# Mutations at the interface between a minibinder and a tRNA deaminase

The target was the tRNA(adenine(34)) deaminase of *Spiroplasma clarkii*, represented by this sequence: MNSEILQKIILEIKKCNKSKDVPVAAILVDKNNKIVAVGKNNRERKKCILGHAEIKVINKIFKKTKSKNLAEYKMYVSLKPCLLCIAAIEQSHITEVHYFLENIKCDYWRFKTKINFFKETDGTGILEKELKLFFKNLRNKM

The starting design was a 74-residue minibinder: HSYSFSEYMREMLIKAVQRMFEKGVISERQMILAIIMINRMFDSGEFEDDDELFDNVLDELDELFDEGFDYYNQ

Predicted structure:
């Protein structure tokens, strides 16, 4: 686990609070673990928290490289991707995805994929705290 | 001919939806409705930039697939 990567995700998650976006972030790293693209929710949304950050970071790296094949990159994401995002990641040819928070509402057994998922530990507890706080504040909004 | 970012993302989302159907995660009806909706929204010209378009398309797909995550509601 790379603590620099975790700290970057935490920083991006905290920016979502200022914009009132769901605090989910994704990053791409190259084979040397250098951060090459960052995606986060950056628009106020009313319905759900599905991890669109994954698709946003794929779009960003495509704009930068003009290549549909992203197999050389690894993805780190705060929340395990939903099935739609998994299907989209498959189209990008990324095969290594690291995640910090489990998505307990998603039946992953229904969607077998060649993507290798690696659970990362957030020893700070900040990622889960920020996500829970967002939904608590949304319910209490005046 | 140059390949537009909008066409890349449209194609990627349609293939993702088709993949979900192939895996039995969504119904054929859901796949068909999703593809129609993706094409309608990408063709509409009503969104100012790609991020706005993608956010709206993804929100509609989430609702159509009833796959919303609500971490708070566990």
């Amino acid at each position: 686990m790379n603590s620099e990567i975790l700290q970057k995700i935490i920083l991006e998650i905290k920016k979502c609070n200022k914009s009132k976006d769901v605090p989910v972030a994704a990053i791409l790293v190259d084979k040397n673990n250098k951060i090459v693209a960052v995606g986060k929710n950056n628009r106020e949304r009313k319905k759900c928290i599905l991890g669109h950050a994954e698709i946003k970071v794929i779009n960003k790296i495509f704009k930068k490289t003009k290549s549909k094949n992203l197999a050389e990159y690894k993805m780190y994401v705060s929340l395990k991707p939903c099935l739609l995002c998994i299907a989209a990641i498959e189209q990008s040819h990324i095969t290594e995805v690291h995640y910090f928070l489990e998505n307990i509402k998603c039946d992953y057994w229904r969607f077998k994929t060649k993507i290798n998922f690696f659970k990362e530990t957030d020893g700070t507890g900040i990622l889960e705290k920020e996500l829970k706080l967002f939904f608590k504040n949304l319910r209490n909004k005046m | 001919h140059s390949y537009s970012f909008s066409e890349y993302m449209r194609e990627m989302l349609i293939k993702a939806v088709q993949r979900m159907f192939e895996k039995g995660v969504i119904s054929e009806r859901q796949m068909i409705l999703a593809i129609i909706m993706i094409n309608r929204m990408f063709d509409s010209g009503e969104f100012e930039d790609d991020d706005e378009l993608f956010d709206n398309v993804l929100d509609e797909l989430d609702e159509l697939f009833d796959e919303g995550f609500d971490y708070y509601n566990q």

The site was largely helical. The binder's first helix ran from target Phe62, Lys63 and Lys68 to a mostly nonpolar patch around target Leu83, Ala87 and Phe111. Its third helix set hydrophobic side chains against target Ile55 and Leu84, and acidic ones against target Lys47, Lys56 and Lys63.

All structures and binding outcomes here were computed, not measured. Each mutant was built on, and compared with, the best design so far, termed the incumbent. Mutated positions always belong to the binder.

## Lys23→Trp

Lys23, at the end of the first helix, lay against target Phe111 and hydrogen-bonded to the backbone of target Lys112. Following Lys23→Trp, the binder was predicted to bind the target more tightly, and it became the incumbent. Tryptophan kept both interactions and also reached target Ile86, Ala87 and Glu90. Its broad ring probably covered this patch better than a slender lysine could.

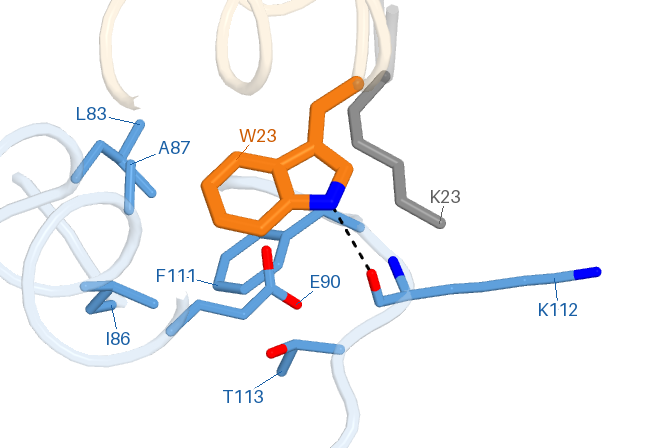
Lys23→Trp, with the old side chain in gray, the new in orange, and target residues including Ile86, Ala87, Glu90 and Phe111 in blue. The close-ups each come from a single predicted structure, whose polar contacts are dashed; the text counts only contacts that most of the models share.

## Tyr71→Glu

Tyr71, in the C-terminal loop, rested on target Asn103 and Ile104 and hydrogen-bonded to the backbone of target Glu102. With glutamate there, the modelled binder bound about as strongly as before, and the incumbent stayed. Glu71 made no stable contact, suggesting that the tyrosine's interactions had contributed little.

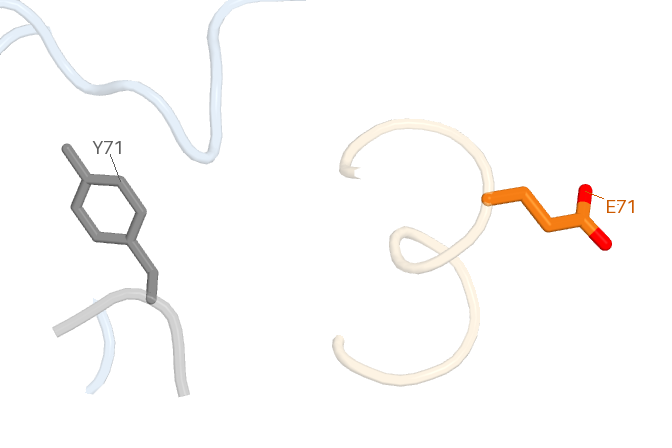
Tyr71→Glu, with the previous binder superposed on the new pose.

## Phe5→Tyr

Phe5, early in the first helix, contacted target Asn59, Phe62 and Lys63. The prediction for Phe5→Tyr amounted to a neutral change, and it was not kept. Tyrosine hydrogen-bonded to target Asn59 but left Phe62, perhaps an even trade.

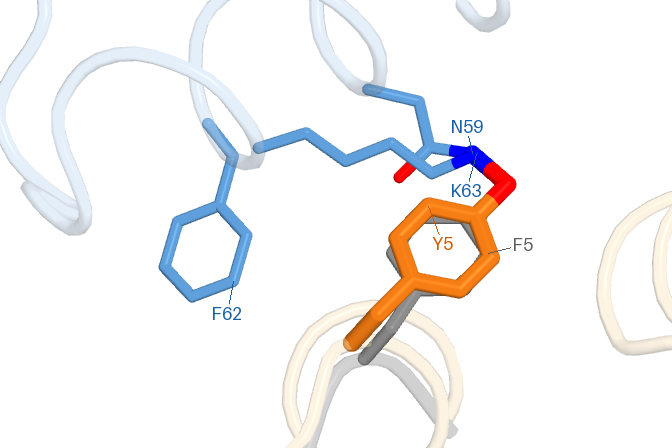
Phe5→Tyr beside target Asn59, Phe62 and Lys63.

## Trp23→Leu/Val25→Gln

Trp23 covered the patch around target Phe111, while Val25, in the following loop, touched target Leu83. The complex with the Trp23→Leu/Val25→Gln mutant was predicted to be less tight than the incumbent's, and the pair was discarded. Leu23 retained only target Phe111, losing the other packing and the backbone hydrogen bond; Gln25 still met target Leu83. Reduced coverage, a polar amide beside a leucine, or both could have been responsible.

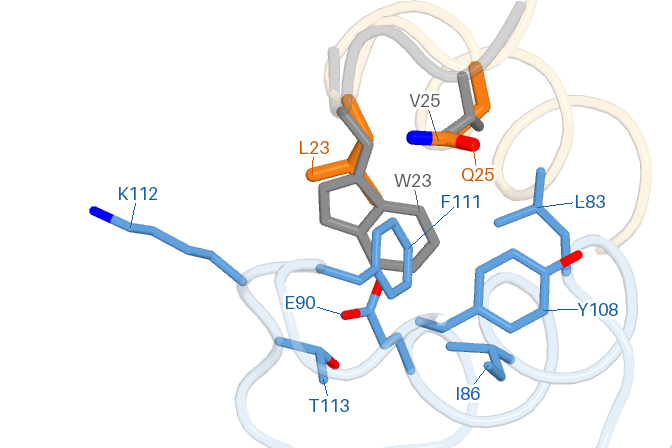
Trp23→Leu/Val25→Gln among target residues including Leu83, Ile86, Glu90 and Phe111.

## Tyr3→Glu

Tyr3, at the start of the first helix, leaned on target Phe62 and Lys68. According to the prediction, Tyr3→Glu made the binder no better or worse at holding the target, so tyrosine remained. Glutamate found no lasting partner despite the nearby target lysines, and the aromatic packing appeared dispensable.

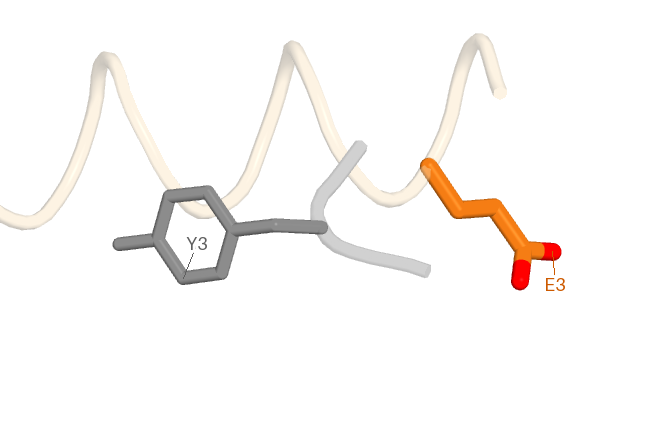
Tyr3→Glu, with the earlier binder overlaid on the new pose.

## Glu52→Asp

Glu52, in the third helix, had no persistent contact with the target. After Glu52→Asp, the binder was expected to bind about as tightly as the incumbent, which was retained. Aspartate formed a salt bridge with target Arg45, but such a pair may barely repay the cost of displacing water from its charges.

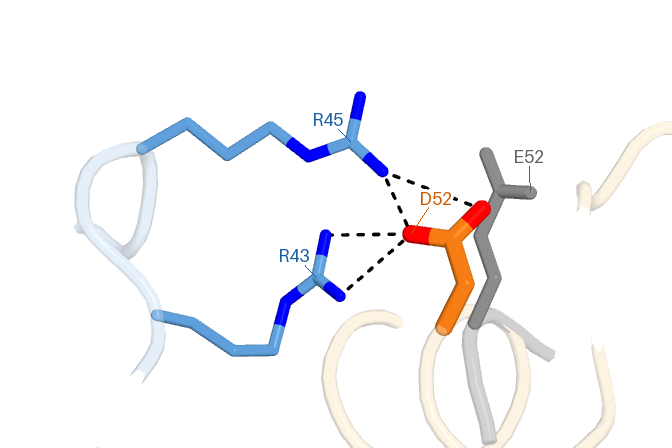
Glu52→Asp near target Arg43 and Arg45.

## Phe5→Met/Val25→Ile

Phe5 lay against target Asn59, Phe62 and Lys63, and Val25 against target Leu83. With methionine and isoleucine in their places, computed binding was about as strong as before, and neither was adopted. Each kept its predecessor's partners, consistent with one nonpolar side chain standing in for another.

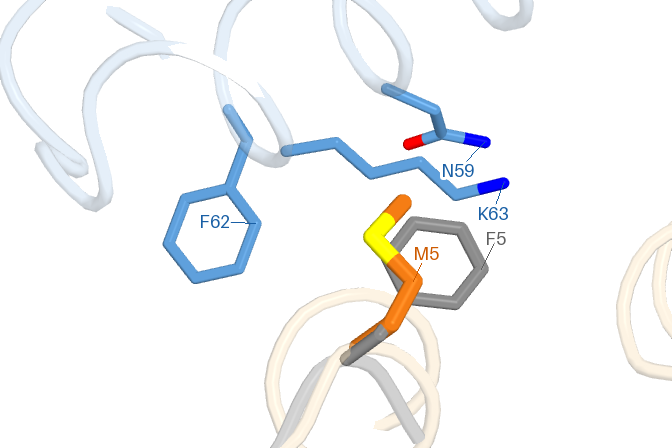
Phe5→Met with target Asn59, Phe62 and Lys63.

## Ser4→Thr

Ser4, in the first helix, did not steadily engage the target. Ser4→Thr was, in sum, predicted to be neutral and was set aside. Threonine only grazed target Phe62, so its extra methyl group probably buried little surface.

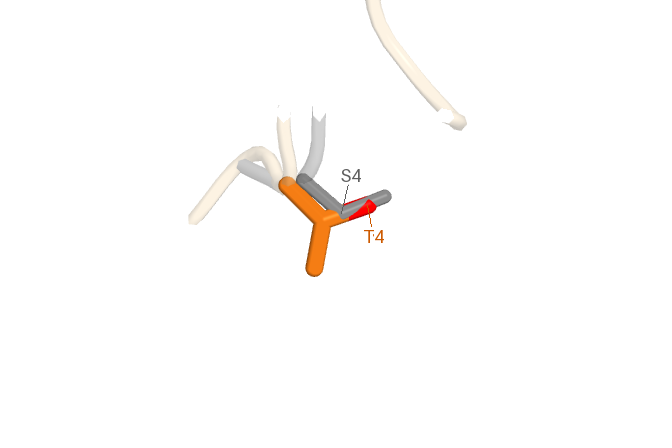
Ser4→Thr in close-up.

## Glu52→Trp/Tyr71→Leu

Glu52 lacked a regular partner, whereas Tyr71 lay along target Glu102, Asn103 and Ile104. The modelled complex with the Glu52→Trp/Tyr71→Leu mutant was about as tight as the incumbent's, and the pair was dropped. Trp52 made no stable contact, and Leu71 merely brushed target Ile49 and Phe135. Added bulk presumably offered little without a surface to cover.

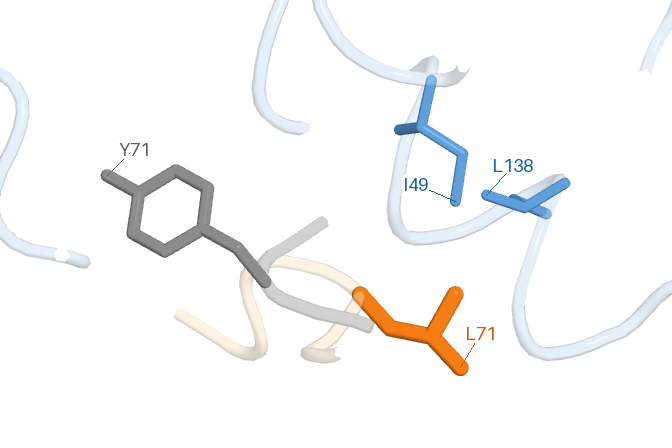
Tyr71→Leu near target Ile49 and Leu138, with the previous binder superposed on the new pose.

## Met12→Leu

Met12, midway along the first helix, touched target Ile55 and Ala88. According to the prediction, Met12→Leu made the binder better at holding the target, and this mutant became the incumbent. Leucine sat against target Ala88, Gln91 and Ser92. Binder Tyr8 gained target Ile58 and binder Asp50 paired with target Lys63, although some packing elsewhere lapsed. The branched, less flexible side chain may have seated the helix more favorably.

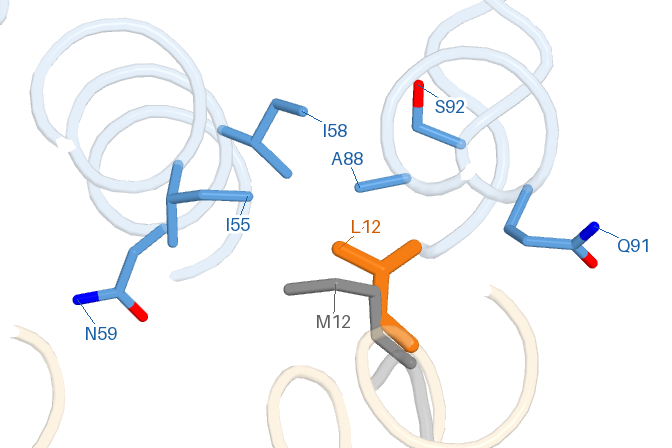
Met12→Leu among target residues including Ile55, Ala88, Gln91 and Ser92.

## Phe5→Ala/Met37→Ala

In this incumbent, neither Phe5 nor the second-helix residue Met37 held a steady target contact. With both changed to alanine, the binder was predicted to bind more tightly, and both mutations were carried forward. Ala5 nestled against target Phe62 and Lys63, while Ala37 stayed out of contact. Binder Leu12 also reached target Ile58, and binder Met20 regained target Leu83. A smaller residue 5 might have let the helix settle closer, but neither mutation was tested alone.

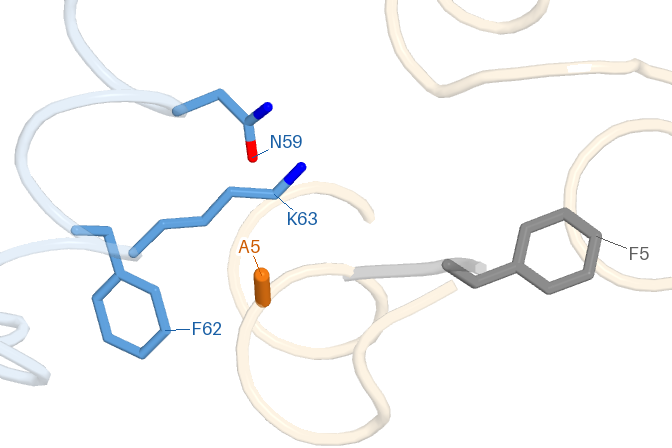
Phe5→Ala beside target Asn59, Phe62 and Lys63, with the earlier binder overlaid on the new pose.

## Phe69→Tyr/Tyr72→Ile

In the C-terminal loop, Phe69 skimmed target Lys47, Cys48, Ile49 and Lys105, and the backbone of Tyr72 hydrogen-bonded to target Arg139. Following Phe69→Tyr/Tyr72→Ile, predicted binding was about as strong as before, leaving the incumbent in place. Tyr69 met target Phe135, and Ile72 lay on target Arg139 and Met142 without the hydrogen bond. The loop seemed to exchange contacts of similar worth.

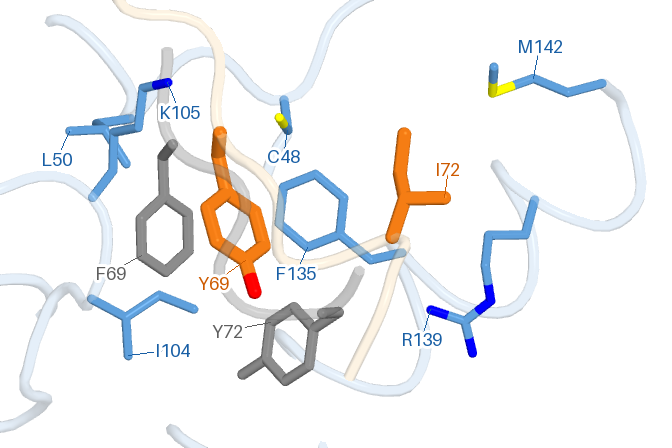
Phe69→Tyr/Tyr72→Ile with target residues including Lys105, Phe135, Arg139 and Met142.

## Glu52→Asp in the Ala5/Leu12/Ala37 background

Glu52 now made glancing contact with target Arg43. Shortening it to aspartate was computed to be a neutral change and was not adopted. Asp52 had no steady partner this time, and a new salt bridge between binder Asp59 and target Arg43 brought no evident benefit.

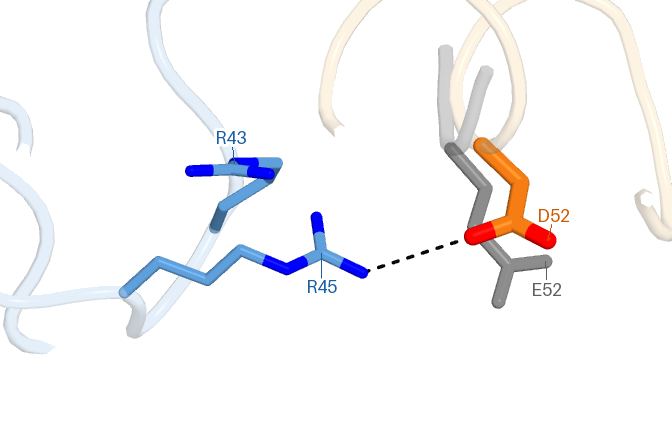
Glu52→Asp alongside target Arg43 and Arg45.

## Phe69→Tyr

Phe69, loosely touching target Lys47 to Ile49 and Lys105, was changed to tyrosine on its own. The resulting complex was predicted to be about as tight as the incumbent's, so phenylalanine stayed. Tyr69 only grazed target Lys105, and its hydroxyl apparently found no useful partner.

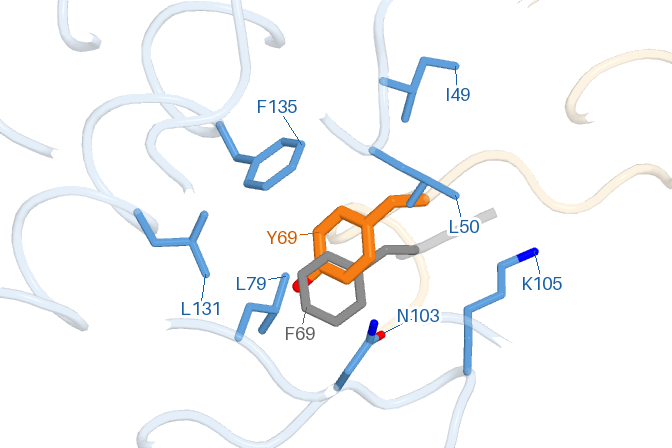
Phe69→Tyr amid target residues including Ile49, Lys105 and Phe135.

## Tyr72→Leu

Tyr72 held target Arg139 through a hydrogen bond from the binder's backbone. In the prediction, Tyr72→Leu left the binder no better or worse at holding the target, and it was not retained. Leucine contacted target Met142 instead, again suggesting that this loop had comparable alternative arrangements.

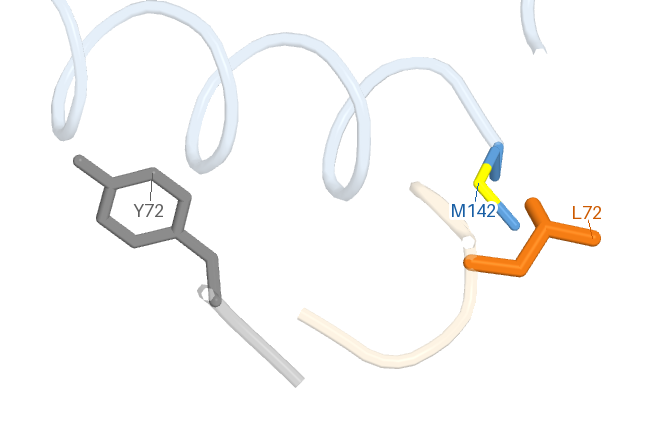
Tyr72→Leu beside target Met142, with the previous binder superposed on the new pose.

## Ser2→Asp/Ser4→Glu

Ser2, just before the first helix, had no stable contact, and Ser4 lightly touched target Phe62. Following Ser2→Asp/Ser4→Glu, the binder was expected to bind more tightly, and it replaced the incumbent. Both acids formed salt bridges with target Lys66; Asp2 also lay against target Lys63, and Glu4 against target Phe62. Charge complementarity with this lysine-rich edge was the likely reason, though the separate contributions were unresolved.

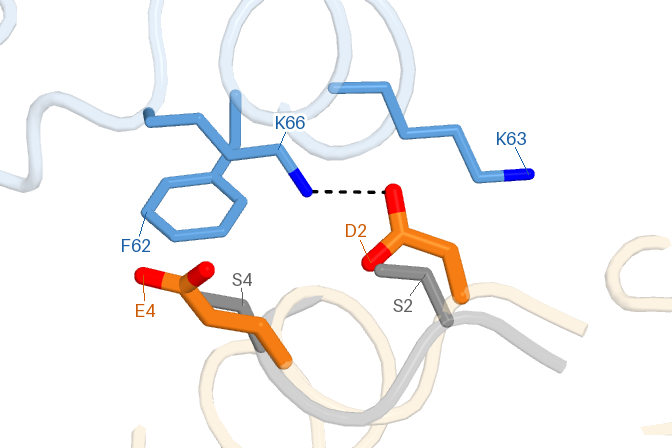
Ser2→Asp/Ser4→Glu with target Phe62, Lys63 and Lys66.

## Leu61→Lys/Tyr71→Leu

Leu61, in the third helix, rested on target Leu84, and Tyr71 on target Glu102 to Ile104. After Leu61→Lys/Tyr71→Leu, the modelled binder bound more weakly, and the incumbent stood. Neither new residue kept a steady contact, and the pose shifted, with binder Tyr8 leaving target Ile58 and meeting target Lys66 and Ser67. Since an earlier incumbent had tolerated losing Tyr71, placing a charge beside target Leu84 was the likelier cause, although no mutant isolated it.

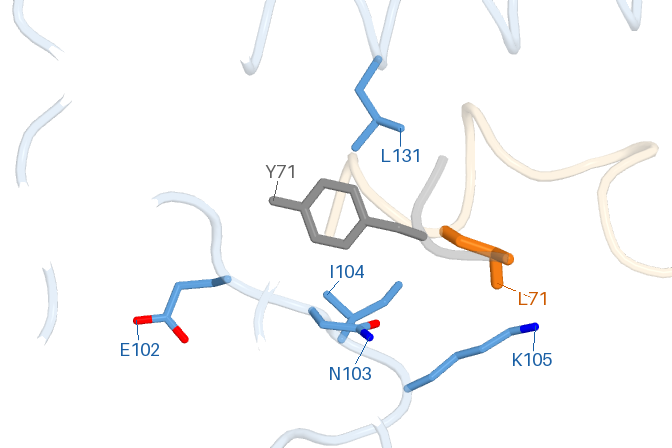
Tyr71→Leu near target residues including Glu102, Asn103 and Ile104.

## The resulting design and the target's preferences

The best design carried Ser2→Asp/Ser4→Glu/Phe5→Ala/Met12→Leu/Lys23→Trp/Met37→Ala. It had a confidently modelled interface and was predicted to bind far better than the starting design.

Its sequence was: HDYEASEYMRELLIKAVQRMFEWGVISERQMILAIIAINRMFDSGEFEDDDELFDNVLDELDELFDEGFDYYNQ

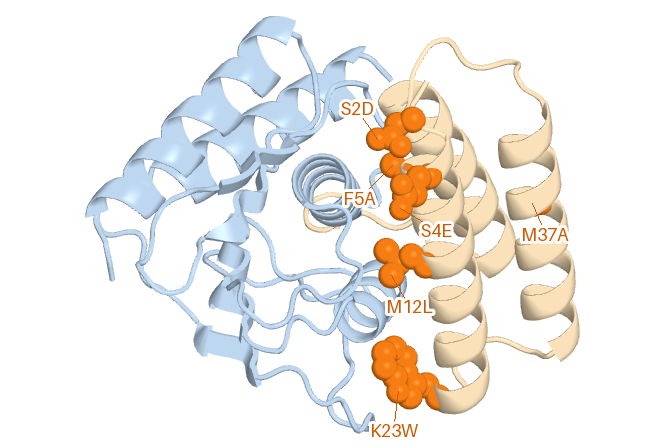
The final complex, with the target in pale blue, the binder in pale orange, and side chains differing from the start as orange spheres.

The predictions favored a first helix matched to the changing surface beneath it. At the N-terminal end, they preferred acids at binder positions 2 and 4, facing target Lys66, and alanine at 5, against target Phe62 and Lys63, although each preference rested on a double mutant. Further along, they favored leucine at 12, beside target Ala88, and tryptophan at 23, spread over target Ile86, Ala87 and Phe111.

The third helix completed the modelled core, with binder Phe54 and Leu58 on target Ile55 and binder Leu61 on target Leu84. Binder Asp50, Asp55, Asp59 and Asp62 paired with the target's Lys63, Lys56 and Arg45. Of these binder positions only 61 was varied, so the importance of the rest was inferred from contacts alone.

The mutations tried at binder positions 3, 52, 69, 71 and 72 brought no predicted gain, even when they added contacts. The changes to avoid, both seen only in double mutants, were shrinking residue 23 while making 25 polar, and charging 61 while replacing Tyr71. Overall, the predictions favored nonpolar cover over the target's Leu83, Leu84 and Phe111 region, with acidic side chains directed toward its basic rim.